User: What are the target and the starting binder?

Advisor: The target is a DUF503 domain-containing protein from a Syntrophomonadaceae bacterium: MFVAYGKAEIYLPYSQSLKDKRMLVKGVIDRLRKRFSISVAEIDCHELRQRSIIGFSLVSHQNRDLENFLHVIEETLYFYSDQMEITSFHYEINDVFTP

The starting design is a 94-residue minibinder: GEEQRELLRQGLEALARFDFRLATKFLAQIFYLAIRYAGGEEYILELLEAFARAVERAPPEQKEAAELRLAHVRRVVAFALKRIEQVREARRRQ

Co-folded model of the target and the binder:
């Protein structure tokens, strides 16, 4: 079994309040959940008006499936580049649990 | 591709009206497709050039906000060009 996990670090130059940030981040998270079978949440910077770290994880029986999903996840985040800057996108894929 | 060219056309139309927020949205969509297709950065660069020209000609009441948005757009484009090349390199090695 292969497991992917990672995070995206985000800067929100136009966010003027925690409410603005949370609305945008929730929209991104909801879109990721709608498109993919993943665990996704804001995992850090919760009280920062202009920063967020979004964490995610997913599983597959094939490493290539995870690489493809991670590329599409990253691409989805770039769709929001009009409202935010993706400052980093990091992930790891591990082969775990031999059945 | 044709999809990116259409998005460029829409971005240029938005800039003609000094709708910098909308133009940035089209730029983000072109970037998204450029990563997916590992190409099409020429459309991003053309839209950035037009963006900068539109900011220079922006109405006085919009000028400061337009300059701030251009600064953001320049950072996004710089990042996009690096990521597109990285994706292109990775595909050549597969």
């Amino acid at each position: 079994m292969f497991v992917a996990y990672g995070k995206a670090e985000i800067y929100l130059p136009y966010s003027q309040s925690l409410k603005d940030k949370r609305m945008l981040v929730k929209g991104v998270i909801d879109r990721l959940r709608k498109r993919f079978s993943i665990s996704v949440a804001e995992i850090d910077c919760h009280e920062l008006r202009q920063r967020s770290i979004i964490g995610f994880s997913l599983v597959s029986h094939q490493n290539r499936d995870l690489e493809n999903f991670l590329h599409v996840i990253e691409e989805t985040l770039y769709f929001y580049s009009d409202q935010m800057e993706i400052t980093s996108f990091h992930y790891e894929i591990n082969d775990v649990f031999t059945p | 591709g044709e999809e990116q060219r259409e998005l460029l056309r829409q971005g240029l139309e938005a800039l003609a009206r000094f709708d910098f927020r909308l133009a940035t949205k089209f730029l983000a969509q072109i970037f998204y497709l450029a990563i997916r297709y590992a190409g099409g950065e020429e459309y991003i660069l053309e839209l950035l050039e037009a963006f900068a020209r539109a900011v220079e000609r922006a109405p006085p009441e919009q000028k400061e906000a337009a300059e701030l948005r251009l600064a953001h757009v320049r950072r996004v484009v710089a990042f996009a060009l690096k990521r597109i090349e990285q994706v292109r390199e990775a595909r050549r090695r597969q």

User: Where do they meet?

Advisor: The binder's second and fourth helices face a target helix bearing Glu74, Glu75 and Tyr78, the loop and strand from Ser81 to Glu85, and a loop bearing Pro13 and Tyr14. No binder here has been made or assayed, so all structures and binding effects are predictions. Every swap is in the binder, and each mutant is compared with the template, the best design so far.

User: What happens with Arg21 to Gln, Thr24 to Val, Tyr32 to Trp and Arg75 to Gln?

Advisor: Arg21 has no steady partner. Thr24 touches target Asp82, Tyr32 lies against target Glu75 and Phe79, and Arg75 forms a salt bridge with target Glu85. Predicted affinity falls, and the mutant has no reliable placement. Losing the bridge may contribute, but the swaps cannot be separated.

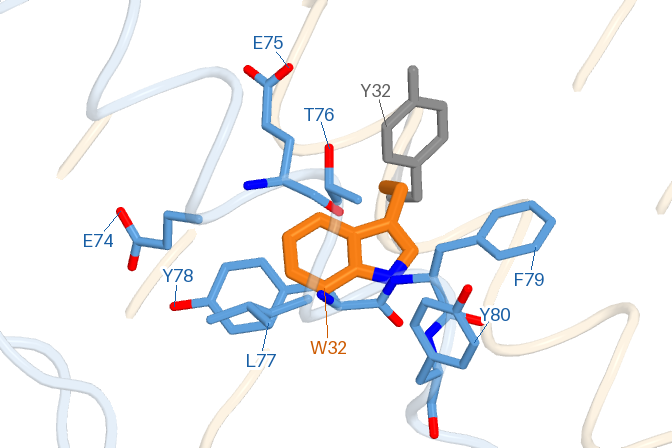
Tyr32 to Trp, overlaid on the template's pose near target Glu75, Tyr78 and Phe79, with the old side chain gray, the new one orange and target residues blue. Throughout, dashed lines are the polar contacts of just the one model drawn; some don't hold up in repeat predictions, and the text doesn't count them.

User: And Ile35 to Trp with Arg69 to Leu?

Advisor: Ile35 rests on target Glu75 and Tyr78, and Arg69 on target Tyr14. Predicted binding is much weaker, with no dependable pose. Tryptophan may crowd the target helix, or leucine may lack arginine's reach.

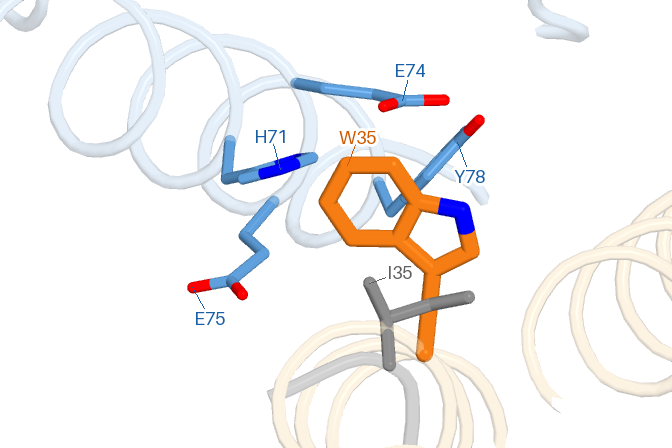
Ile35 to Trp, overlaid near target Glu75 and Tyr78.

User: What about Phe31 to Met and Arg36 to His?

Advisor: Phe31 contacts target Tyr78 and Ser81, while Arg36 sits near a like charge, target Arg35. The pair is predicted to be neutral and is not kept. Met31 retains Tyr78, His36 grazes target Glu75, and the pose shifts: binder Arg21 gains target Tyr14 and Asp82, while binder Ala28 and Ile35 lose contacts. Gains and losses may cancel.

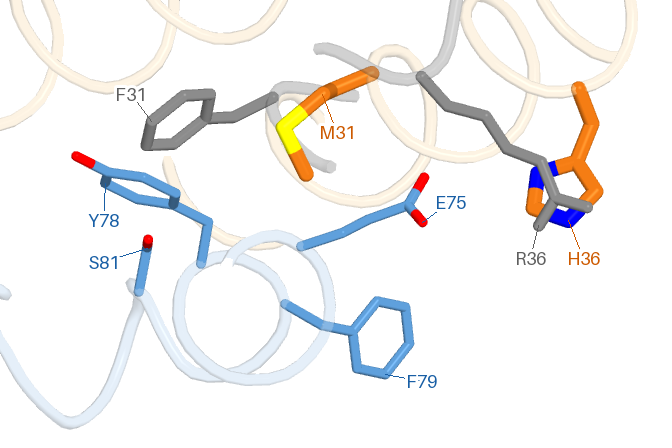
Phe31 to Met and Arg36 to His, with target Glu75, Tyr78 and Ser81.

User: How do Gln29 to Ser, Arg36 to Gln, Arg69 to Thr and Arg75 to Gln fare?

Advisor: Gln29 touches target Phe79, and the arginines lie by target Arg35, Tyr14 and Glu85, respectively. This mutant underperforms badly in silico and finds no clear position. Shedding so much positive charge probably suits this acidic site poorly.

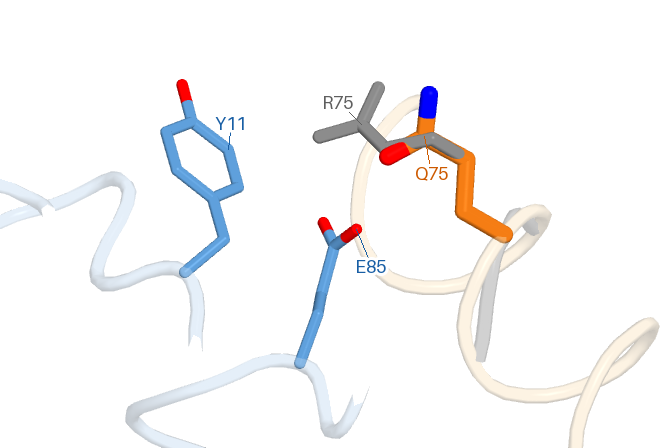
Arg75 to Gln, overlaid near target Tyr11 and Glu85.

User: Take Arg69 to Leu, Arg75 to Tyr, Val76 to Asn and Phe79 to Trp.

Advisor: The arginines meet target Tyr14 and Glu85, Val76 brushes target Ser81 and Glu85, and binder Phe79 leans on target Tyr78. The set is predicted to be deleterious, and its pose is uncertain. Tyrosine cannot supply the charge that pairs with Glu85, one possible cause among several.

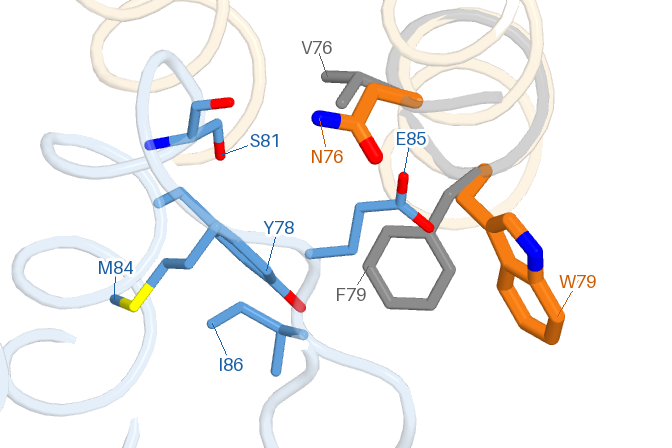
Val76 to Asn and Phe79 to Trp, overlaid near target Tyr78, Ser81 and Glu85.

User: What does Arg75 to Lys do alone?

Advisor: Arg75 both lies along target Glu85 and pairs with its charge. Predicted affinity falls, and no trustworthy pose emerges. Since lysine is also positive, arginine's reach and flat, hydrogen-bonding guanidinium group probably matter. That fits the other replacements here too.

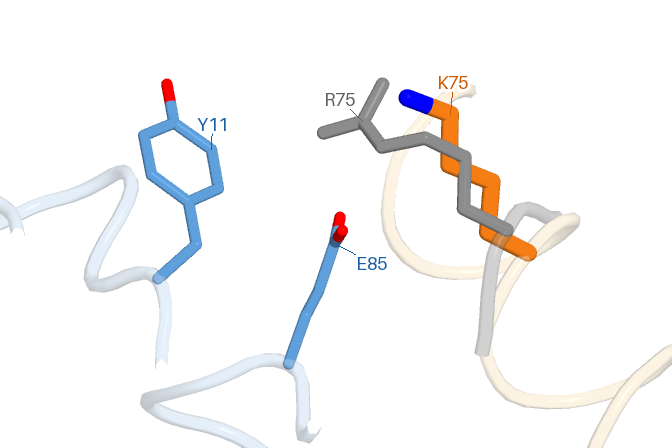
Arg75 to Lys, with target Tyr11 and Glu85.

User: And Tyr32 to Phe, Ile35 to Val, Arg75 to Met and Arg83 to Tyr?

Advisor: Tyr32 and Ile35 cover the target helix around Glu75. Arg75 bridges to target Glu85, and Arg83 bridges to target Glu74 while touching Tyr78. Predicted binding is far weaker, without a settled pose. Removing both salt bridges is a plausible cause.

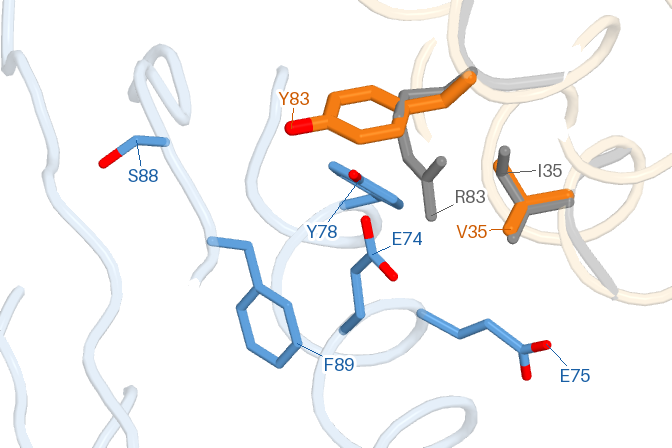
Arg83 to Tyr and Ile35 to Val, overlaid near target Glu74, Glu75 and Tyr78.

User: What of Ala28 to Gly, Gln29 to Glu, Arg69 to His and Arg75 to Phe?

Advisor: Ala28 sits against target Ser81 and Asp82, Gln29 against target Phe79, and the arginines against target Tyr14 and Glu85. Predicted affinity falls steeply, leaving the placement unresolved. Adding an acid while removing arginines may be unfavorable beside the target's carboxylates.

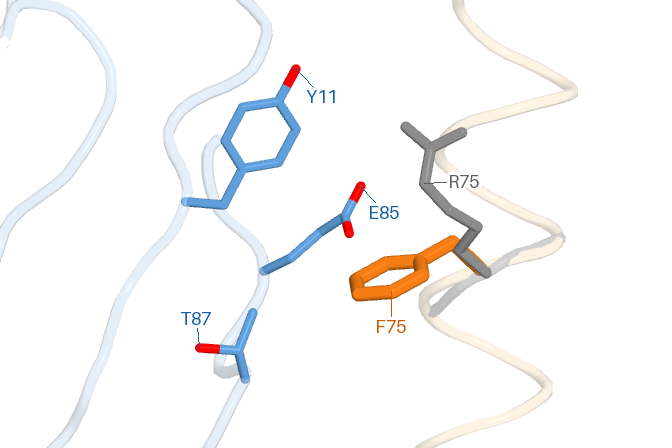
Arg75 to Phe, overlaid near target Tyr11, Glu85 and Thr87.

User: How about Arg69 to Leu with Arg83 to Lys?

Advisor: Arg69 contacts target Tyr14, and Arg83 target Glu74 and Tyr78. The pair is predicted to be strongly deleterious, with no credible pose. Arg75 is intact, which suggests that at least one of these other arginines also matters.

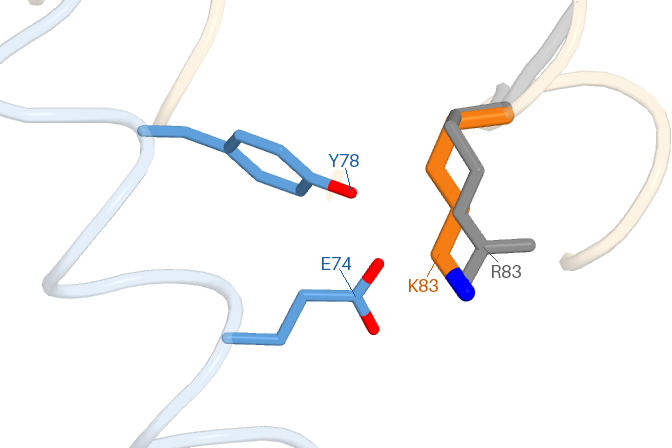
Arg83 to Lys, overlaid near target Glu74 and Tyr78.

User: And Ala28 to Gly with Leu68 to Lys?

Advisor: Ala28 contacts target Ser81 and Asp82, and Leu68 only skims target Tyr14. This mutant outperforms in silico and becomes the template. Lys68 lies against Tyr14 and hydrogen-bonds to the backbone of target Pro13, while Gly28 just brushes target Tyr78 and Ser81. Binder Arg21 gains a salt bridge to Asp82, and Tyr32 a hydrogen bond to target Glu75, though some packing on the target helix is lost. Lysine's polar tip may anchor the loop, or glycine may let the binder reseat.

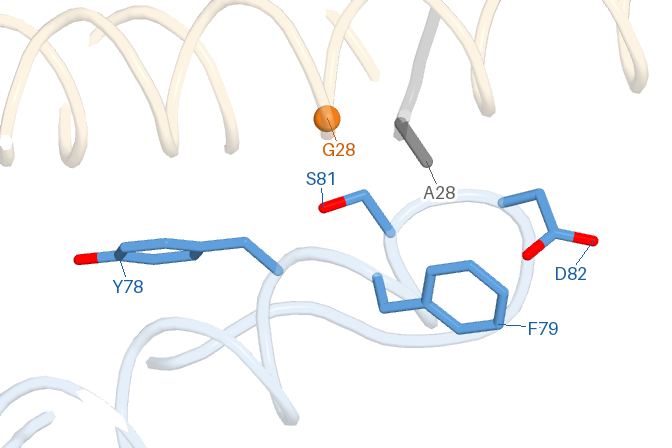
Ala28 to Gly, with target Tyr78, Ser81 and Asp82.

User: What follows from Phe31 to Ile, His72 to Arg, Phe79 to Val and Gln94 to Lys?

Advisor: Both phenylalanines touch target Tyr78, Phe79 also reaches target Ile86, and Gln94 grazes target Glu67. His72 nestles among target Pro13, Tyr14, Met84 and Glu85, hydrogen-bonding to Glu85 and the Ser81 backbone. Predicted binding is weaker, and the pose becomes unreliable. Arginine may not fit histidine's niche, though the other swaps could contribute.

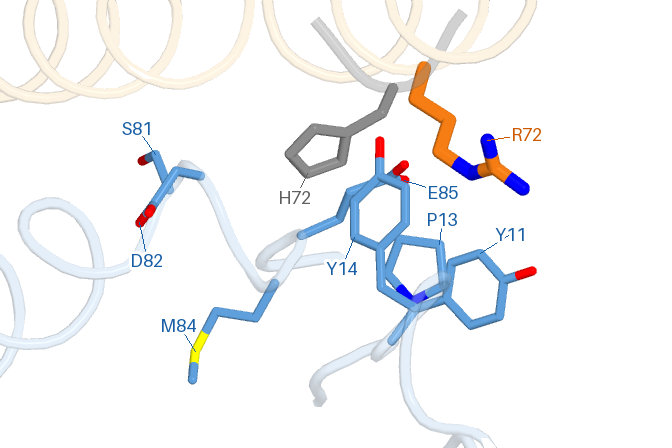
His72 to Arg, with target Pro13, Tyr14, Ser81 and Glu85.

User: Consider Lys25 to Arg, Lys68 to Arg, Arg69 to Leu and Arg83 to Lys.

Advisor: Lys25 touches target Asp82, Lys68 holds target Pro13 and Tyr14, and Arg83 pairs with target Glu74. Arg69 now hydrogen-bonds to Tyr14 and the Asp82 backbone. Predicted affinity falls sharply, with no well-defined pose. Leucine cannot make those hydrogen bonds, and the swaps at 69 and 83 already fared poorly together.

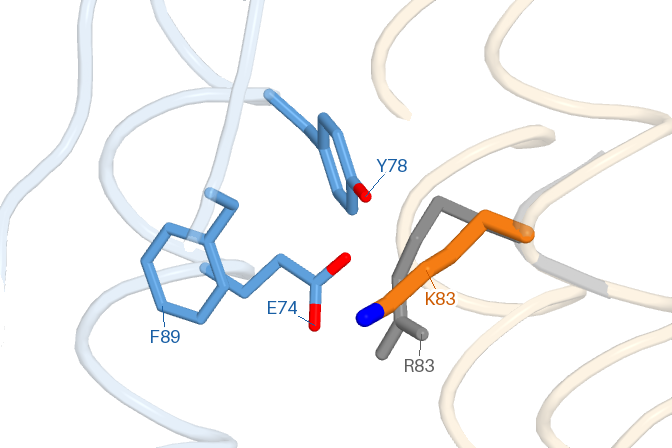
Arg83 to Lys, overlaid near target Glu74, Tyr78 and Phe89.

User: What about Thr24 to Lys alone?

Advisor: Thr24 sits against target Asp82. The swap is predicted to be highly deleterious, and the binder has no convincing placement. A nearby acid might seem to invite lysine, but there may be room only for a short side chain.

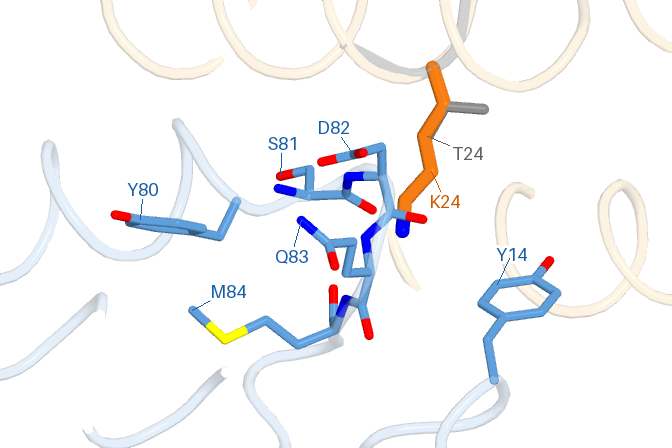
Thr24 to Lys, overlaid near target Ser81, Asp82 and Gln83.

User: And Arg36 to Asn?

Advisor: In this template Arg36 rests on target His71. Predicted binding is essentially unchanged, so the template stays. Asn36 scarcely reaches His71, and binder Phe79 loses target Tyr78. Position 36 seems tolerant, consistent with the earlier histidine mutant.

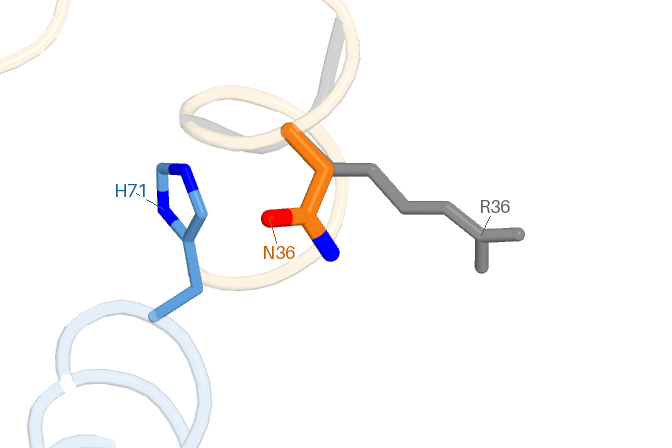
Arg36 to Asn, with target His71.

User: What do Lys25 to Arg, Ile30 to Val, Gly39 to Arg and Gln86 to Glu do?

Advisor: Lys25 touches target Asp82, and the others have no steady partner. Predicted affinity rises, making this the template. Arg25 forms a salt bridge with Asp82, while the other new residues stay off the target. Binder Thr24 gains target Ser81, though Tyr32 loses its bond to Glu75 and binder Phe79 its contact with Tyr78. The bridge is a plausible reason, but Arg25 is never tried alone and also appears in an earlier, unfavorable combination.

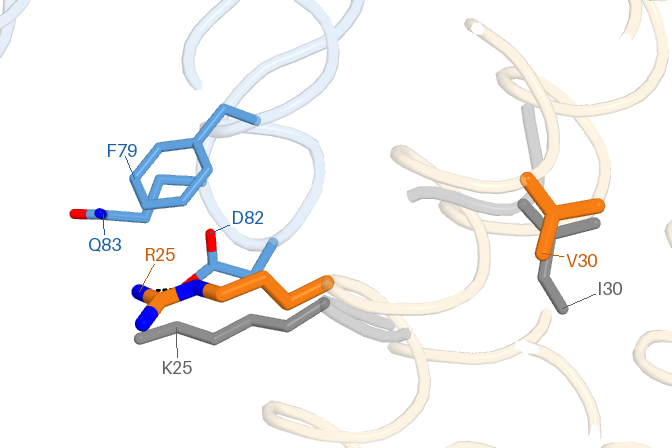
Lys25 to Arg and Ile30 to Val, with target Phe79, Asp82 and Gln83.

User: How does Gln4 to Glu fare?

Advisor: Gln4, in the first helix, has no steady contact with the target. The mutant underperforms in silico. Glu4 has none either, so the contacts do not explain the result.

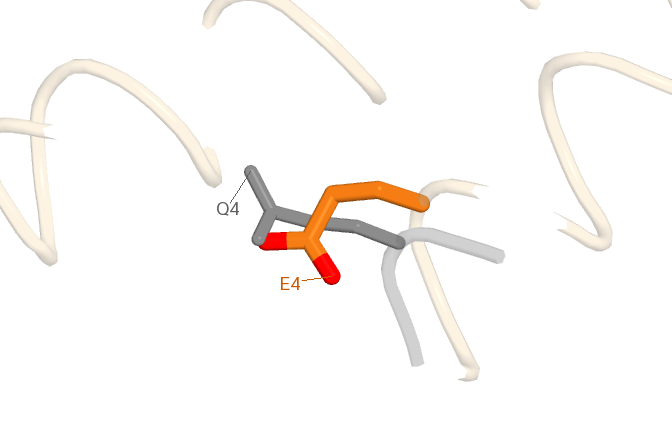
Gln4 to Glu, with no target residue near enough to draw.

User: And Glu3 to Leu, Val30 to Leu, Arg69 to Leu and His72 to Ala?

Advisor: Glu3 and Val30 lack steady partners, while Arg69 and His72 hydrogen-bond to target Tyr14, Glu85 and the backbone at Ser81 and Asp82. Predicted binding is much weaker, and the pose is undetermined. Stripping out that polar network is the likeliest cause.

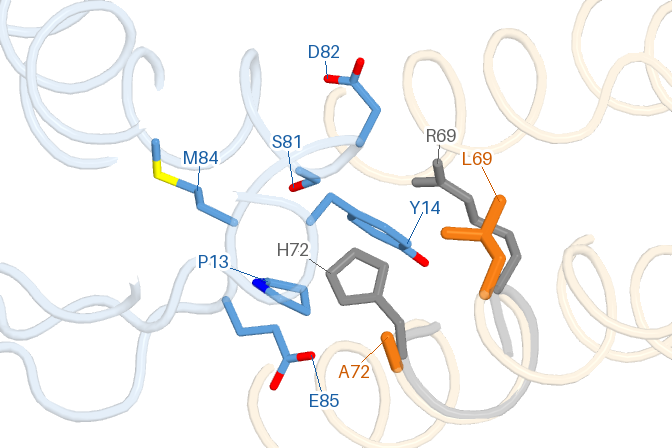
His72 to Ala and Arg69 to Leu, overlaid near target Tyr14, Asp82 and Glu85.

User: What about Phe31 to Ala?

Advisor: Phe31 lies against target Tyr78. The swap is predicted to be strongly beneficial and is kept. Ala31 still contacts Tyr78, and binder Arg36 gains contact with target His71. A methyl group may let the helices nest better than a ring does. The earlier methionine and isoleucine, both tried with other swaps, are still fairly bulky.

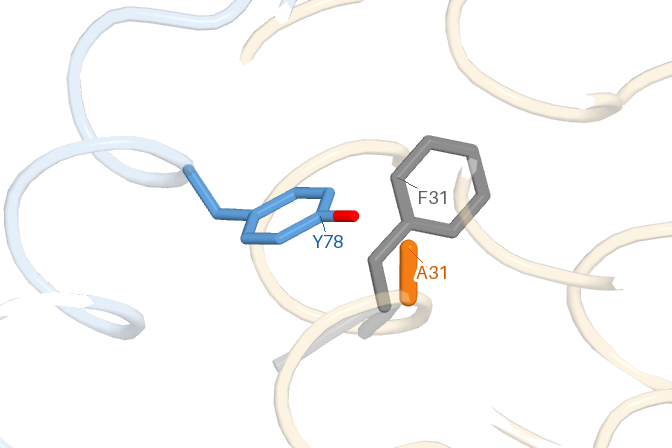
Phe31 to Ala, with target Tyr78.

User: Which design is best overall?

Advisor: That last mutant, whose predicted binding is far stronger than the start's, with a confidently modelled interface. It carries Lys25 to Arg, Ala28 to Gly, Ile30 to Val, Phe31 to Ala, Gly39 to Arg, Leu68 to Lys and Gln86 to Glu.

Its sequence is: GEEQRELLRQGLEALARFDFRLATRFLGQVAYLAIRYARGEEYILELLEAFARAVERAPPEQKEAAEKRLAHVRRVVAFALKRIEEVREARRRQ

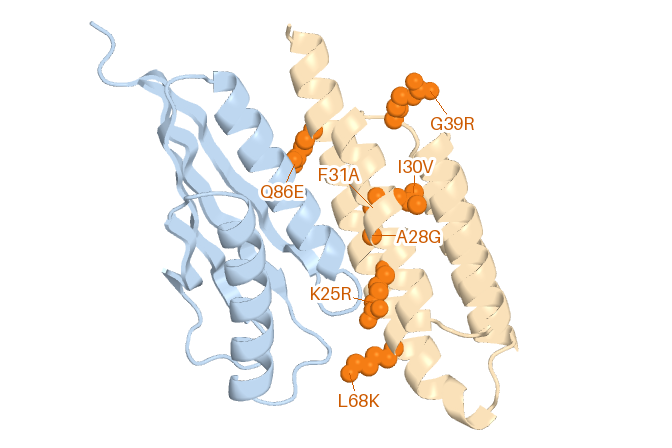
The final complex, with the target pale blue, the binder pale orange and side chains that differ from the start as orange spheres.

User: So what does this target want from a binder?

Advisor: The predictions favor arginines facing its acids: binder positions 21 and 25 at target Asp82, 75 at Glu85, and 83 at Glu74. They also favor binder Lys68, Arg69 and His72 hydrogen-bonding around the target's Pro13 and Tyr14 loop and its Ser81 to Glu85 stretch. Target Tyr78 is best met by a small residue at 31, alongside binder Tyr32, Ile35 and Ala80, while binder Phe79 covers the target strand from Ile86 to Phe89. Position 36 appears forgiving.

Single swaps argue against lysine at 24 or 75, a bulky ring at 31 and, for unclear reasons, glutamate at 4. The predictions also disfavor replacing Arg69, His72 or Arg83, although that evidence comes only from combined swaps.